Design review: a helical minibinder against desulfoferrodoxin

The binder covers a composite surface on desulfoferrodoxin from Nitrospinota: a sheet bearing aromatic and charged side chains, the loops beside it, and a short helix with exposed charges. The minibinder has 79 residues and meets this surface with two helices.

Target sequence: MARGLLATAGLLVLNPLKNAFAENYAASKAEPDLLARINRAKDPGTLRGLEVGHAPQIKSPDAVKAGEPFEVEVAVGQKLHEMIPTHYIDWIDLYAGEIFLTKMVLTPNLTQPVFKTMLVLRESAALRAVEHCNIHGLWEGTKRIEVV

Starting binder: MSEKLRYLLKRLAAALQGIAYNIDREKRHLMRIAEEVEEESDSEEAKEIVKLIKEVIEAMEKILKVLWSKYDKTKEMLK

Here is the predicted structure of the unmutated complex.
């Protein structure tokens, strides 16, 4: 491989306002091989098949004021996925764009694949929820939030 | 193949995908550490730290290729 770490580091630059704090959390884009292999609803407005139980659903305002906390709910899926030892969601990650925000780790029989959290945004972003099912793999759902 | 074996193959495919996802994110975290080291210093110590990180990233990239290759194989077997 001829590419150096410096070439890879160029992919981590987003903008000057992404301070050292934001830059310490996965700001670079995921590799194309991963992105090509994450499942997503073909049409978020019309879920079909495995999408119904797996595509993460993000509930939040469509627009928020910069710097003002707002609530986000993430649920897997349109109806909550079962949580039994043989078939369960083991975690849900939440991102704003490429910035990792939080992870909910789940336990079969004892937790449900849904959580609420408070976020603050200073610029518009696509929220991205990525969940992992122990037999159906990775699923991503997104919702754009405008900062007014 | 049997229902049980098909179930275990699905578990394997999901596990491989999950491992690859986690390695990819940790690789990106290491890349940022290396970038911050380079921004902080040109010293011999800084260069040594960057070299250490590059070697780990290269190993991660090799593992990622194997993980995706085997994941693709499992998906073909499930058809």
């Amino acid at each position: 491989m001829a590419r150096g770490l410096l070439a890879t580091a160029g992919l981590l630059v987003l903008n000057p306002l992404k301070n050292a704090f934001a830059e310490n959390y996965a700001a670079s884009k995921a590799e194309p091989d991963l992105l090509a292999r994450i499942n997503r609803a073909k049409d978020p407005g019309t879920l079909r098949g495995l999408e119904v139980g797996h595509a993460p659903q993000i509930k939040s305002p469509d627009a928020v004021k910069a710097g003002e906390p707002f609530e986000v709910e993430v649920a897997v899926g349109q109806k909550l996925h079962e949580m039994i030892p043989t078939h369960y969601i083991d975690w849900i990650d939440l991102y704003a764009g490429e910035i990792f925000l939080t992870k909910m780790v789940l336990t079969p029989n004892l937790t449900q694949p849904v959580f609420k959290t408070m976020l603050v945004l200073r610029e518009s972003a696509a929220l991205r929820a990525v969940e992992h099912c122990n037999i159906h793999g990775l699923w991503e759902g997104t919702k754009r939030i405008e900062v007014v | 193949m049997s229902e049980k074996l098909r179930y275990l193959l699905k578990r394997l495919a999901a596990a491989l995908q999950g491992i690859a996802y986690n390695i990819d994110r940790e690789k990106r975290h290491l890349m940022r550490i290396a970038e911050e080291v380079e921004e902080e210093s040109d010293s011999e110590e800084a260069k040594e730290i960057v070299k250490l990180i590059k070697e780990v990233i290269e190993a991660m990239e090799k593992i990622l290729k194997v993980l995706w290759s085997k994941y693709d194989k499992t998906k073909e077997m499930l058809k």

All structures and binding changes here are computed, not measured. Initially, the binder's first helix runs from the target's loop around I135, across W91 and Y95, to E31, while its second lies against target L34 and R37. Each design is compared with the parent sequence, the best so far, and replaces it only if predicted to bind better.

Design 1. Binding after M31L, I53L and D72W is predicted to be on par with the parent sequence. Binder residue 31 leaves target L5 and only grazes S28, while residue 53 stays off the interface. The tryptophan rests against target R37 where aspartate formed a salt bridge, perhaps trading one useful contact for another.

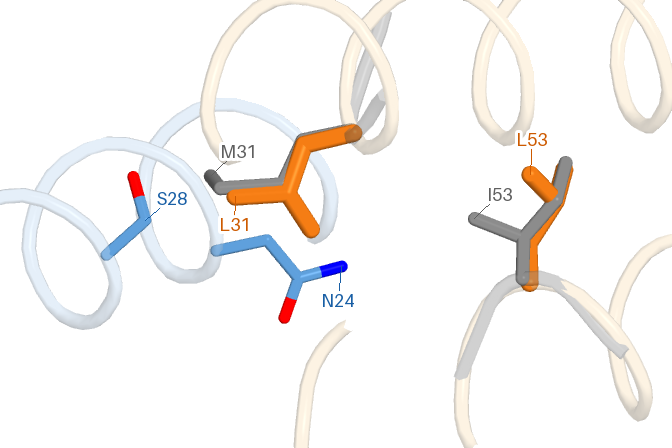
M31L and I53L near target N24 and S28, with old side chains gray, new ones orange and target residues blue. Each close-up shows one of several predicted models, with close polar atoms joined by dashes; only those that persist from model to model count as bonds in the text.

Design 2. The K10Q variant versus the parent sequence: they are predicted to bind about the same. Glutamine lies against target I135 as lysine did, suggesting that this contact needs no charge.

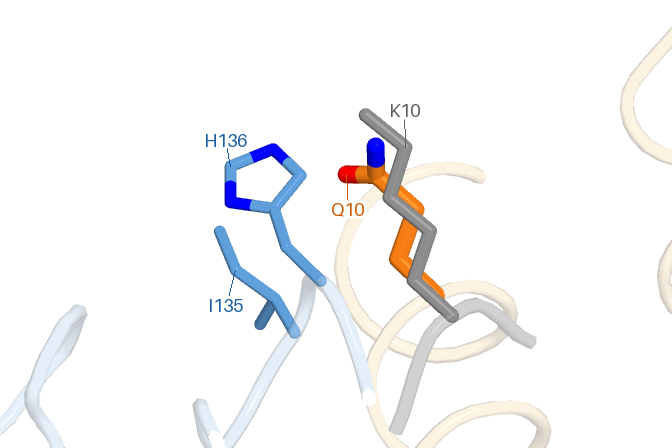
K10Q beside target I135 and H136.

Design 3. Together, A14R, K27M and M31L are predicted to decrease affinity sharply. No reliable pose emerges, so the new contacts are unknown. Binder A14 sat against target N134 and I135, where arginine may not fit, and methionine cannot keep binder K27's salt bridge to target E31. Neither explanation is isolated.

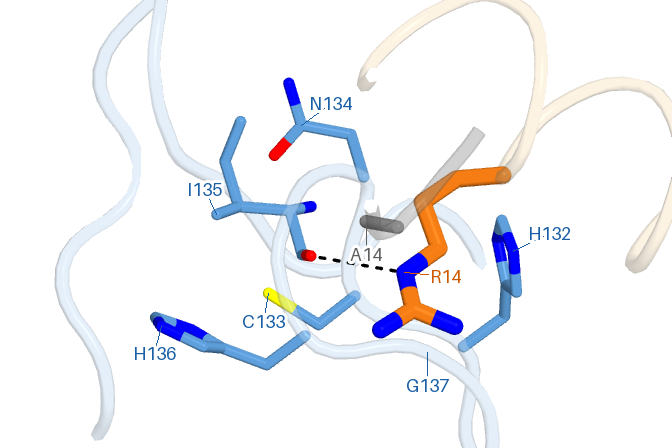
A14R with the target loop from H132 to G137.

Design 4. Predicted binding after Y71E is better than that of the parent sequence. Tyrosine only leaned on target R37; glutamate keeps that contact and adds a salt bridge, the likely source of the gain, although the pose also moves. This becomes the parent sequence.

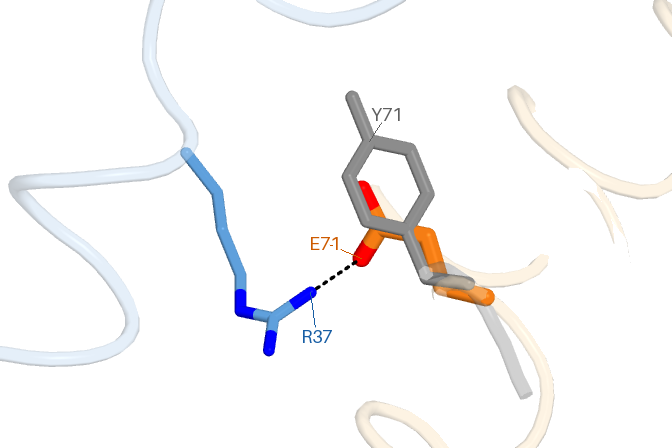
Y71E beside target R37.

Design 5. The variant with R11N, R28Q and R32P is predicted to bind more weakly than the parent sequence. Binder residue 11 exchanges packing on target I135 for a hydrogen bond to the N134 backbone, and residue 28 loses target A30. Proline gives up contacts with target N24 and Y25 and may distort the binder's first helix. Binder R25 also loses target Y95, so several causes are plausible.

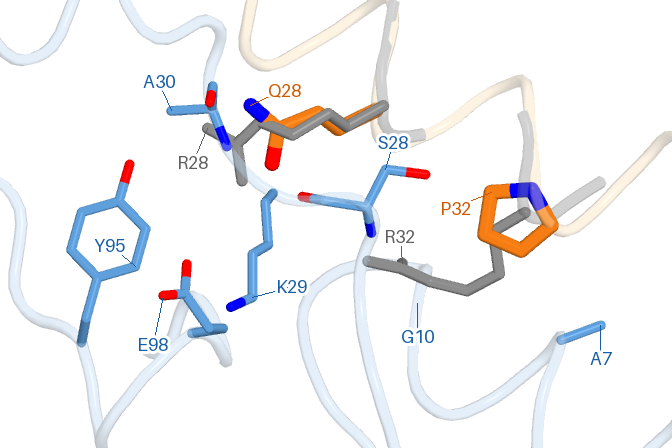
R28Q and R32P near target S28, K29, A30, Y95 and E98.

Design 6. The combination of A14N, W68R and E71Y lowers predicted affinity. Asparagine adds hydrogen bonds to the backbone of target N134 and I135. However, binder residue 68 loses target D33, L34 and R37, and restoring tyrosine at 71 removes its salt bridge to target R37. These losses on the second helix probably outweigh the new bonds.

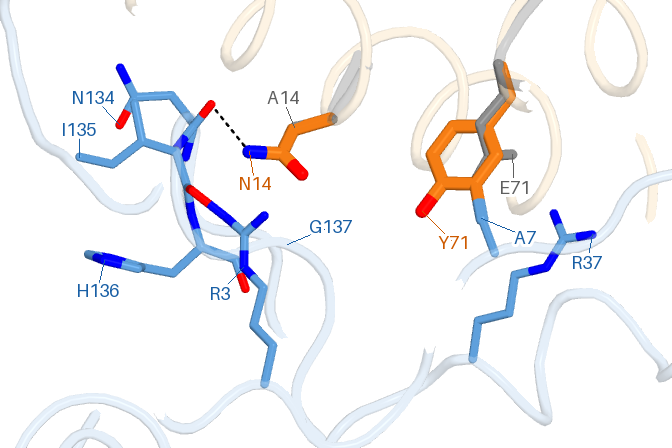
A14N and E71Y with target R37 and the loop from N134 to G137.

Design 7. Binding after Y21F, E39Y and E71S is predicted to be far worse than that of the parent sequence. Phenylalanine still sits among target L34, W91, V130 and L138, but lacks the hydroxyl that bonded to D93 and Y95. Serine lets go of target R37, and binder residue 39 makes no lasting contact. Either polar loss could contribute.

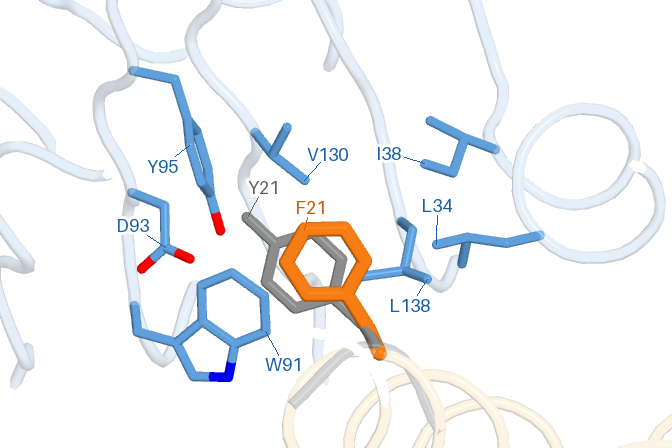
Y21F among target L34, W91, D93, Y95, V130 and L138.

Design 8. With R25W, E35K and E39K, the variant is predicted to bind more weakly than the parent sequence. Tryptophan keeps the packing on target Y95 and F100 but forfeits arginine's salt bridge to D93 and hydrogen bond to Y95. That is the likeliest cost, though the new lysines, neither in steady contact, also make the binder more positive.

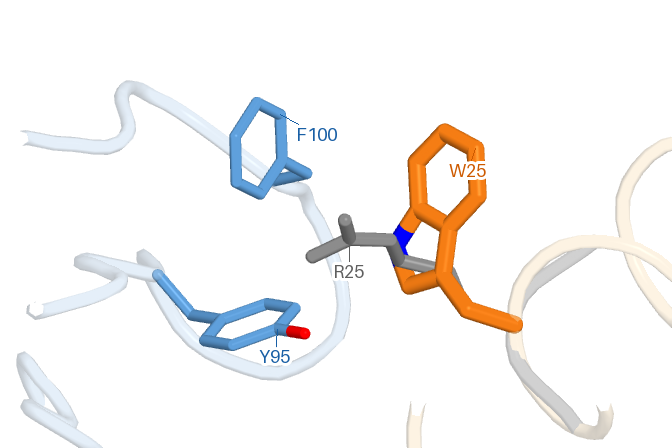
R25W against target Y95 and F100.

Design 9. Y21N causes a large drop in predicted affinity. Tyrosine reached across target L34, W91, V130 and L138 and hydrogen-bonded to D93 and Y95; asparagine touches only L138. It appears too short either to fill this hydrophobic patch or to reach its polar edge.

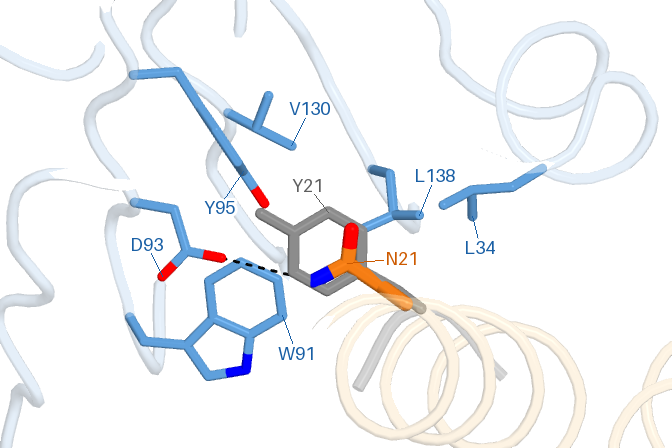
Y21N with target L34, W91, D93, Y95, V130 and L138.

Design 10. Predicted binding after G18Q, R25W and E71I is much worse than that of the parent sequence. Where glycine only brushed target H132, glutamine packs against it and hydrogen-bonds to W91. But the salt bridges from binder 25 to target D93 and from binder 71 to target R37 both disappear. The added bulk at 18 may also help displace binder Y21, which loses packing on target D93 and Y95.

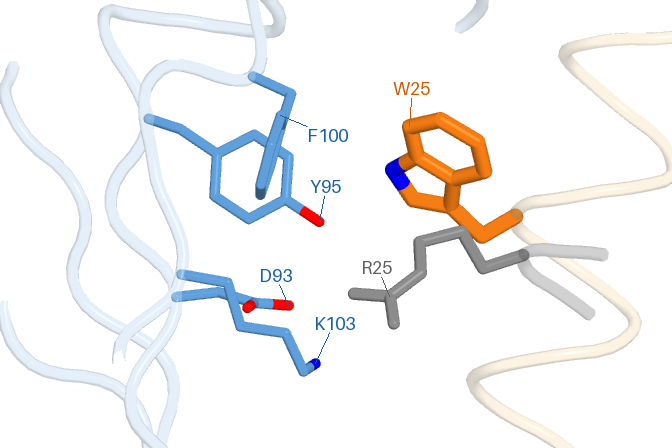
R25W with target D93, Y95, F100 and K103.

Design 11. The I33L variant and the parent sequence are expected to bind alike. Neither side chain holds a contact with the target, and the swap preserves size and hydrophobicity.

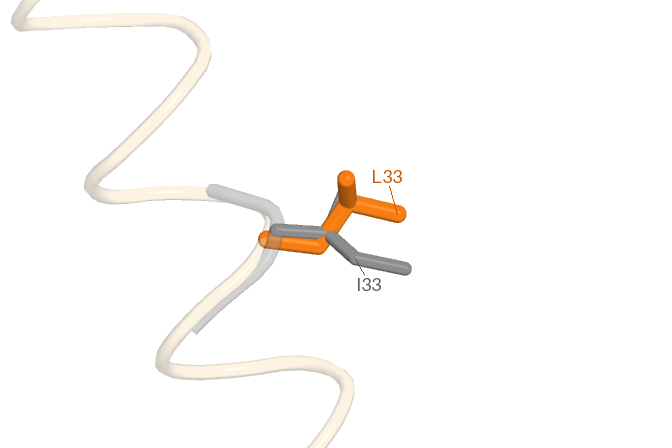
I33L, with no target residue close enough to draw.

Design 12. Together, E39M, E61Y and W68L increase predicted affinity. Tyrosine packs on target E31, replacing a glutamate that probably repelled it. Leucine retains tryptophan's contacts with target D33, L34 and R37, binder L64 now reaches target E31, and methionine just grazes target N24. Charge relief and a closer fit are both plausible, and all three mutations enter the parent sequence.

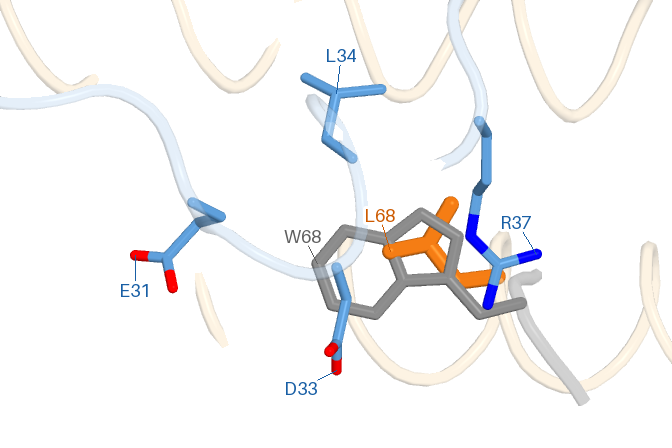
W68L with target E31, D33, L34 and R37.

Design 13. Binding after A14S is predicted to match the parent sequence roughly. Serine keeps alanine's contacts and adds hydrogen bonds to target H132 and the backbone of C133 and G137, while binder Q17 loses its bond to the target R37 backbone. Burying a hydroxyl costs its bonds to water, which may cancel the benefit.

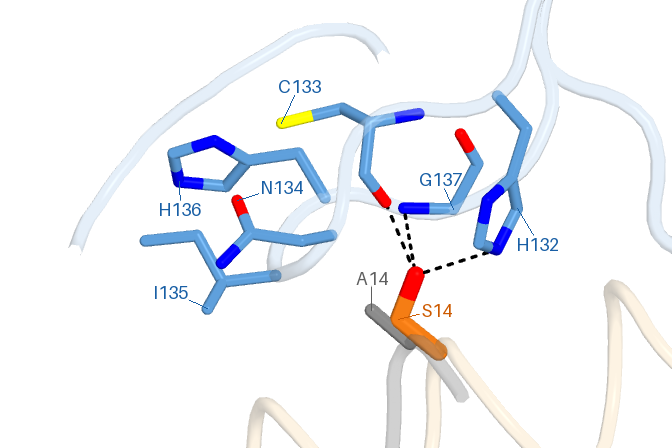
A14S with the target loop from H132 to G137.

Design 14. The variant with A14S, R32Q and E35G versus the parent sequence: predicted binding is about the same. Serine makes the same loop hydrogen bonds, and binder residues 32 and 35 only skim the target before and after. As the pose moves, binder M31 gains target F21, A22 and Y25 while binder Y21 loses target L34, possibly an even exchange.

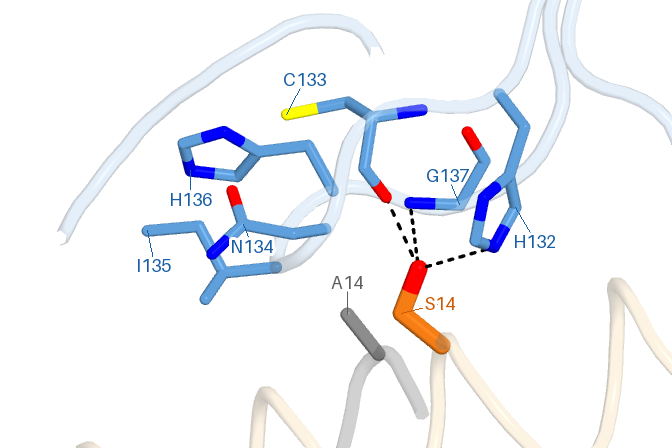
A14S beside target H132, C133, I135 and G137.

Design 15. D24L, K27T and E40A leave predicted affinity essentially unchanged. Leucine removes a negative charge near target E31 and packs on E31 and L34, but loses aspartate's backbone hydrogen bond. Threonine drops the salt bridge to target E31, which binder R28 takes up, perhaps compensating. Binder residue 40 stays clear of the target.

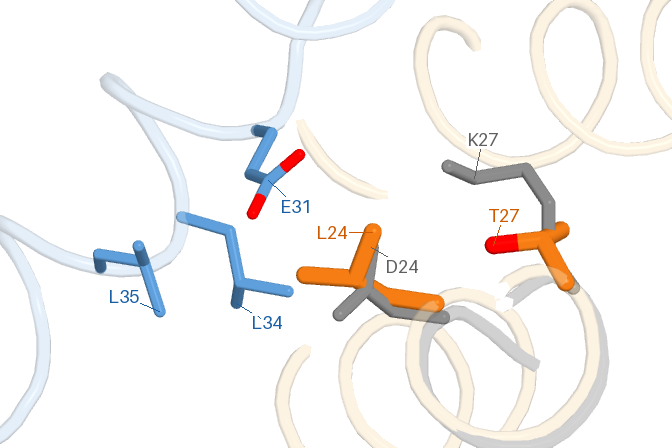
D24L and K27T near target E31, L34 and L35.

Design 16. Binding after K10E, G18S and Y21Q is predicted to fall far below that of the parent sequence. Glutamate packs on target I135, and serine adds a hydrogen bond to W91. Glutamine keeps the bond to target Y95 but loses D93 and V130. The missing ring at binder position 21 is the main suspect, consistent with design 9.

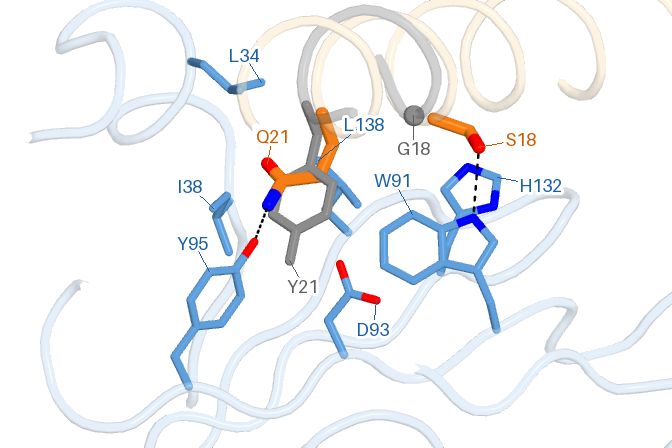
Y21Q and G18S with target L34, W91, D93, Y95, H132 and L138.

Design 17. The variant with A14S, D24Y and L64I is predicted to bind more tightly than the parent sequence. Tyrosine replaces a negative charge beside target E31 and spreads over E31, L34 and L35, while isoleucine keeps leucine's contact with E31. Binder Y21 trades target D93 for I38, and binder N22 gains target W91 and K103. Serine repeats its loop bonds but gave no gain alone, so D24Y is a plausible, unproven driver. All three carry forward.

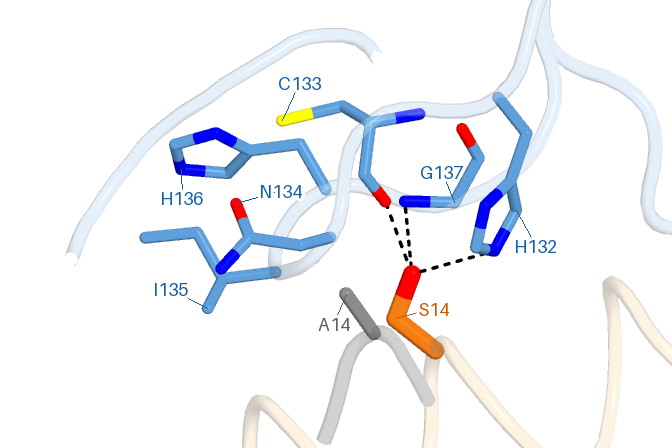
A14S facing the target loop from H132 to G137.

Design 18. K27F lowers predicted affinity. Lysine packed on target E31 and formed a salt bridge with it; phenylalanine finds no lasting partner, and binder Y24 slips off target L35. Losing the bridge probably matters here, whereas in design 15 binder R28 supplied a replacement.

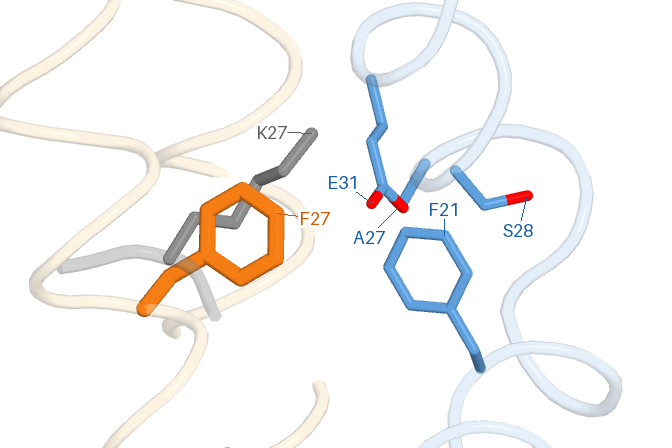
K27F near target F21, A27, S28 and E31.

The best overall is design 17, which carries A14S, D24Y, E39M, E61Y, L64I, W68L and Y71E. Its interface is modelled with confidence, and it is predicted to bind far better than the starting binder.

Final binder: MSEKLRYLLKRLASALQGIAYNIYREKRHLMRIAEEVEMESDSEEAKEIVKLIKEVIEAMYKIIKVLLSKEDKTKEMLK

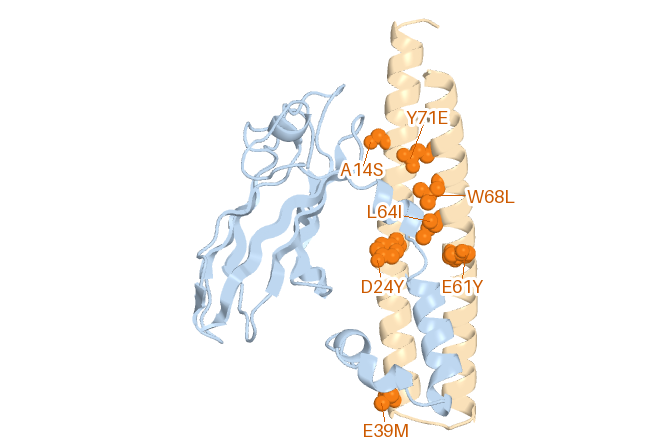
The final complex, with the target pale blue, the binder pale orange and side chains that differ from the start as orange spheres.

The predictions favor tyrosine at binder position 21, with its ring on target W91, V130 and L138 and its hydroxyl at Y95. They also favor complementary charges: binder R25 for target D93, binder K27 for target E31, and glutamate at binder 71 for target R37. Along the target's E31 to L35 stretch, they prefer uncharged packing residues, with tyrosine at binder 24 and 61 and aliphatic side chains at 64 and 68, though these were changed only in combination. At binder 14, against the target's H132 loop, alanine or serine fits.

The clearest things to avoid are a short polar residue at binder 21 and an unreplaced loss of the salt bridge to target E31. Evidence from combined mutations also argues against arginine at binder 14 or 68, tryptophan at 25, anything larger than glycine at 18, and proline within the first helix. Extra hydrogen bonds do not reliably improve predicted binding.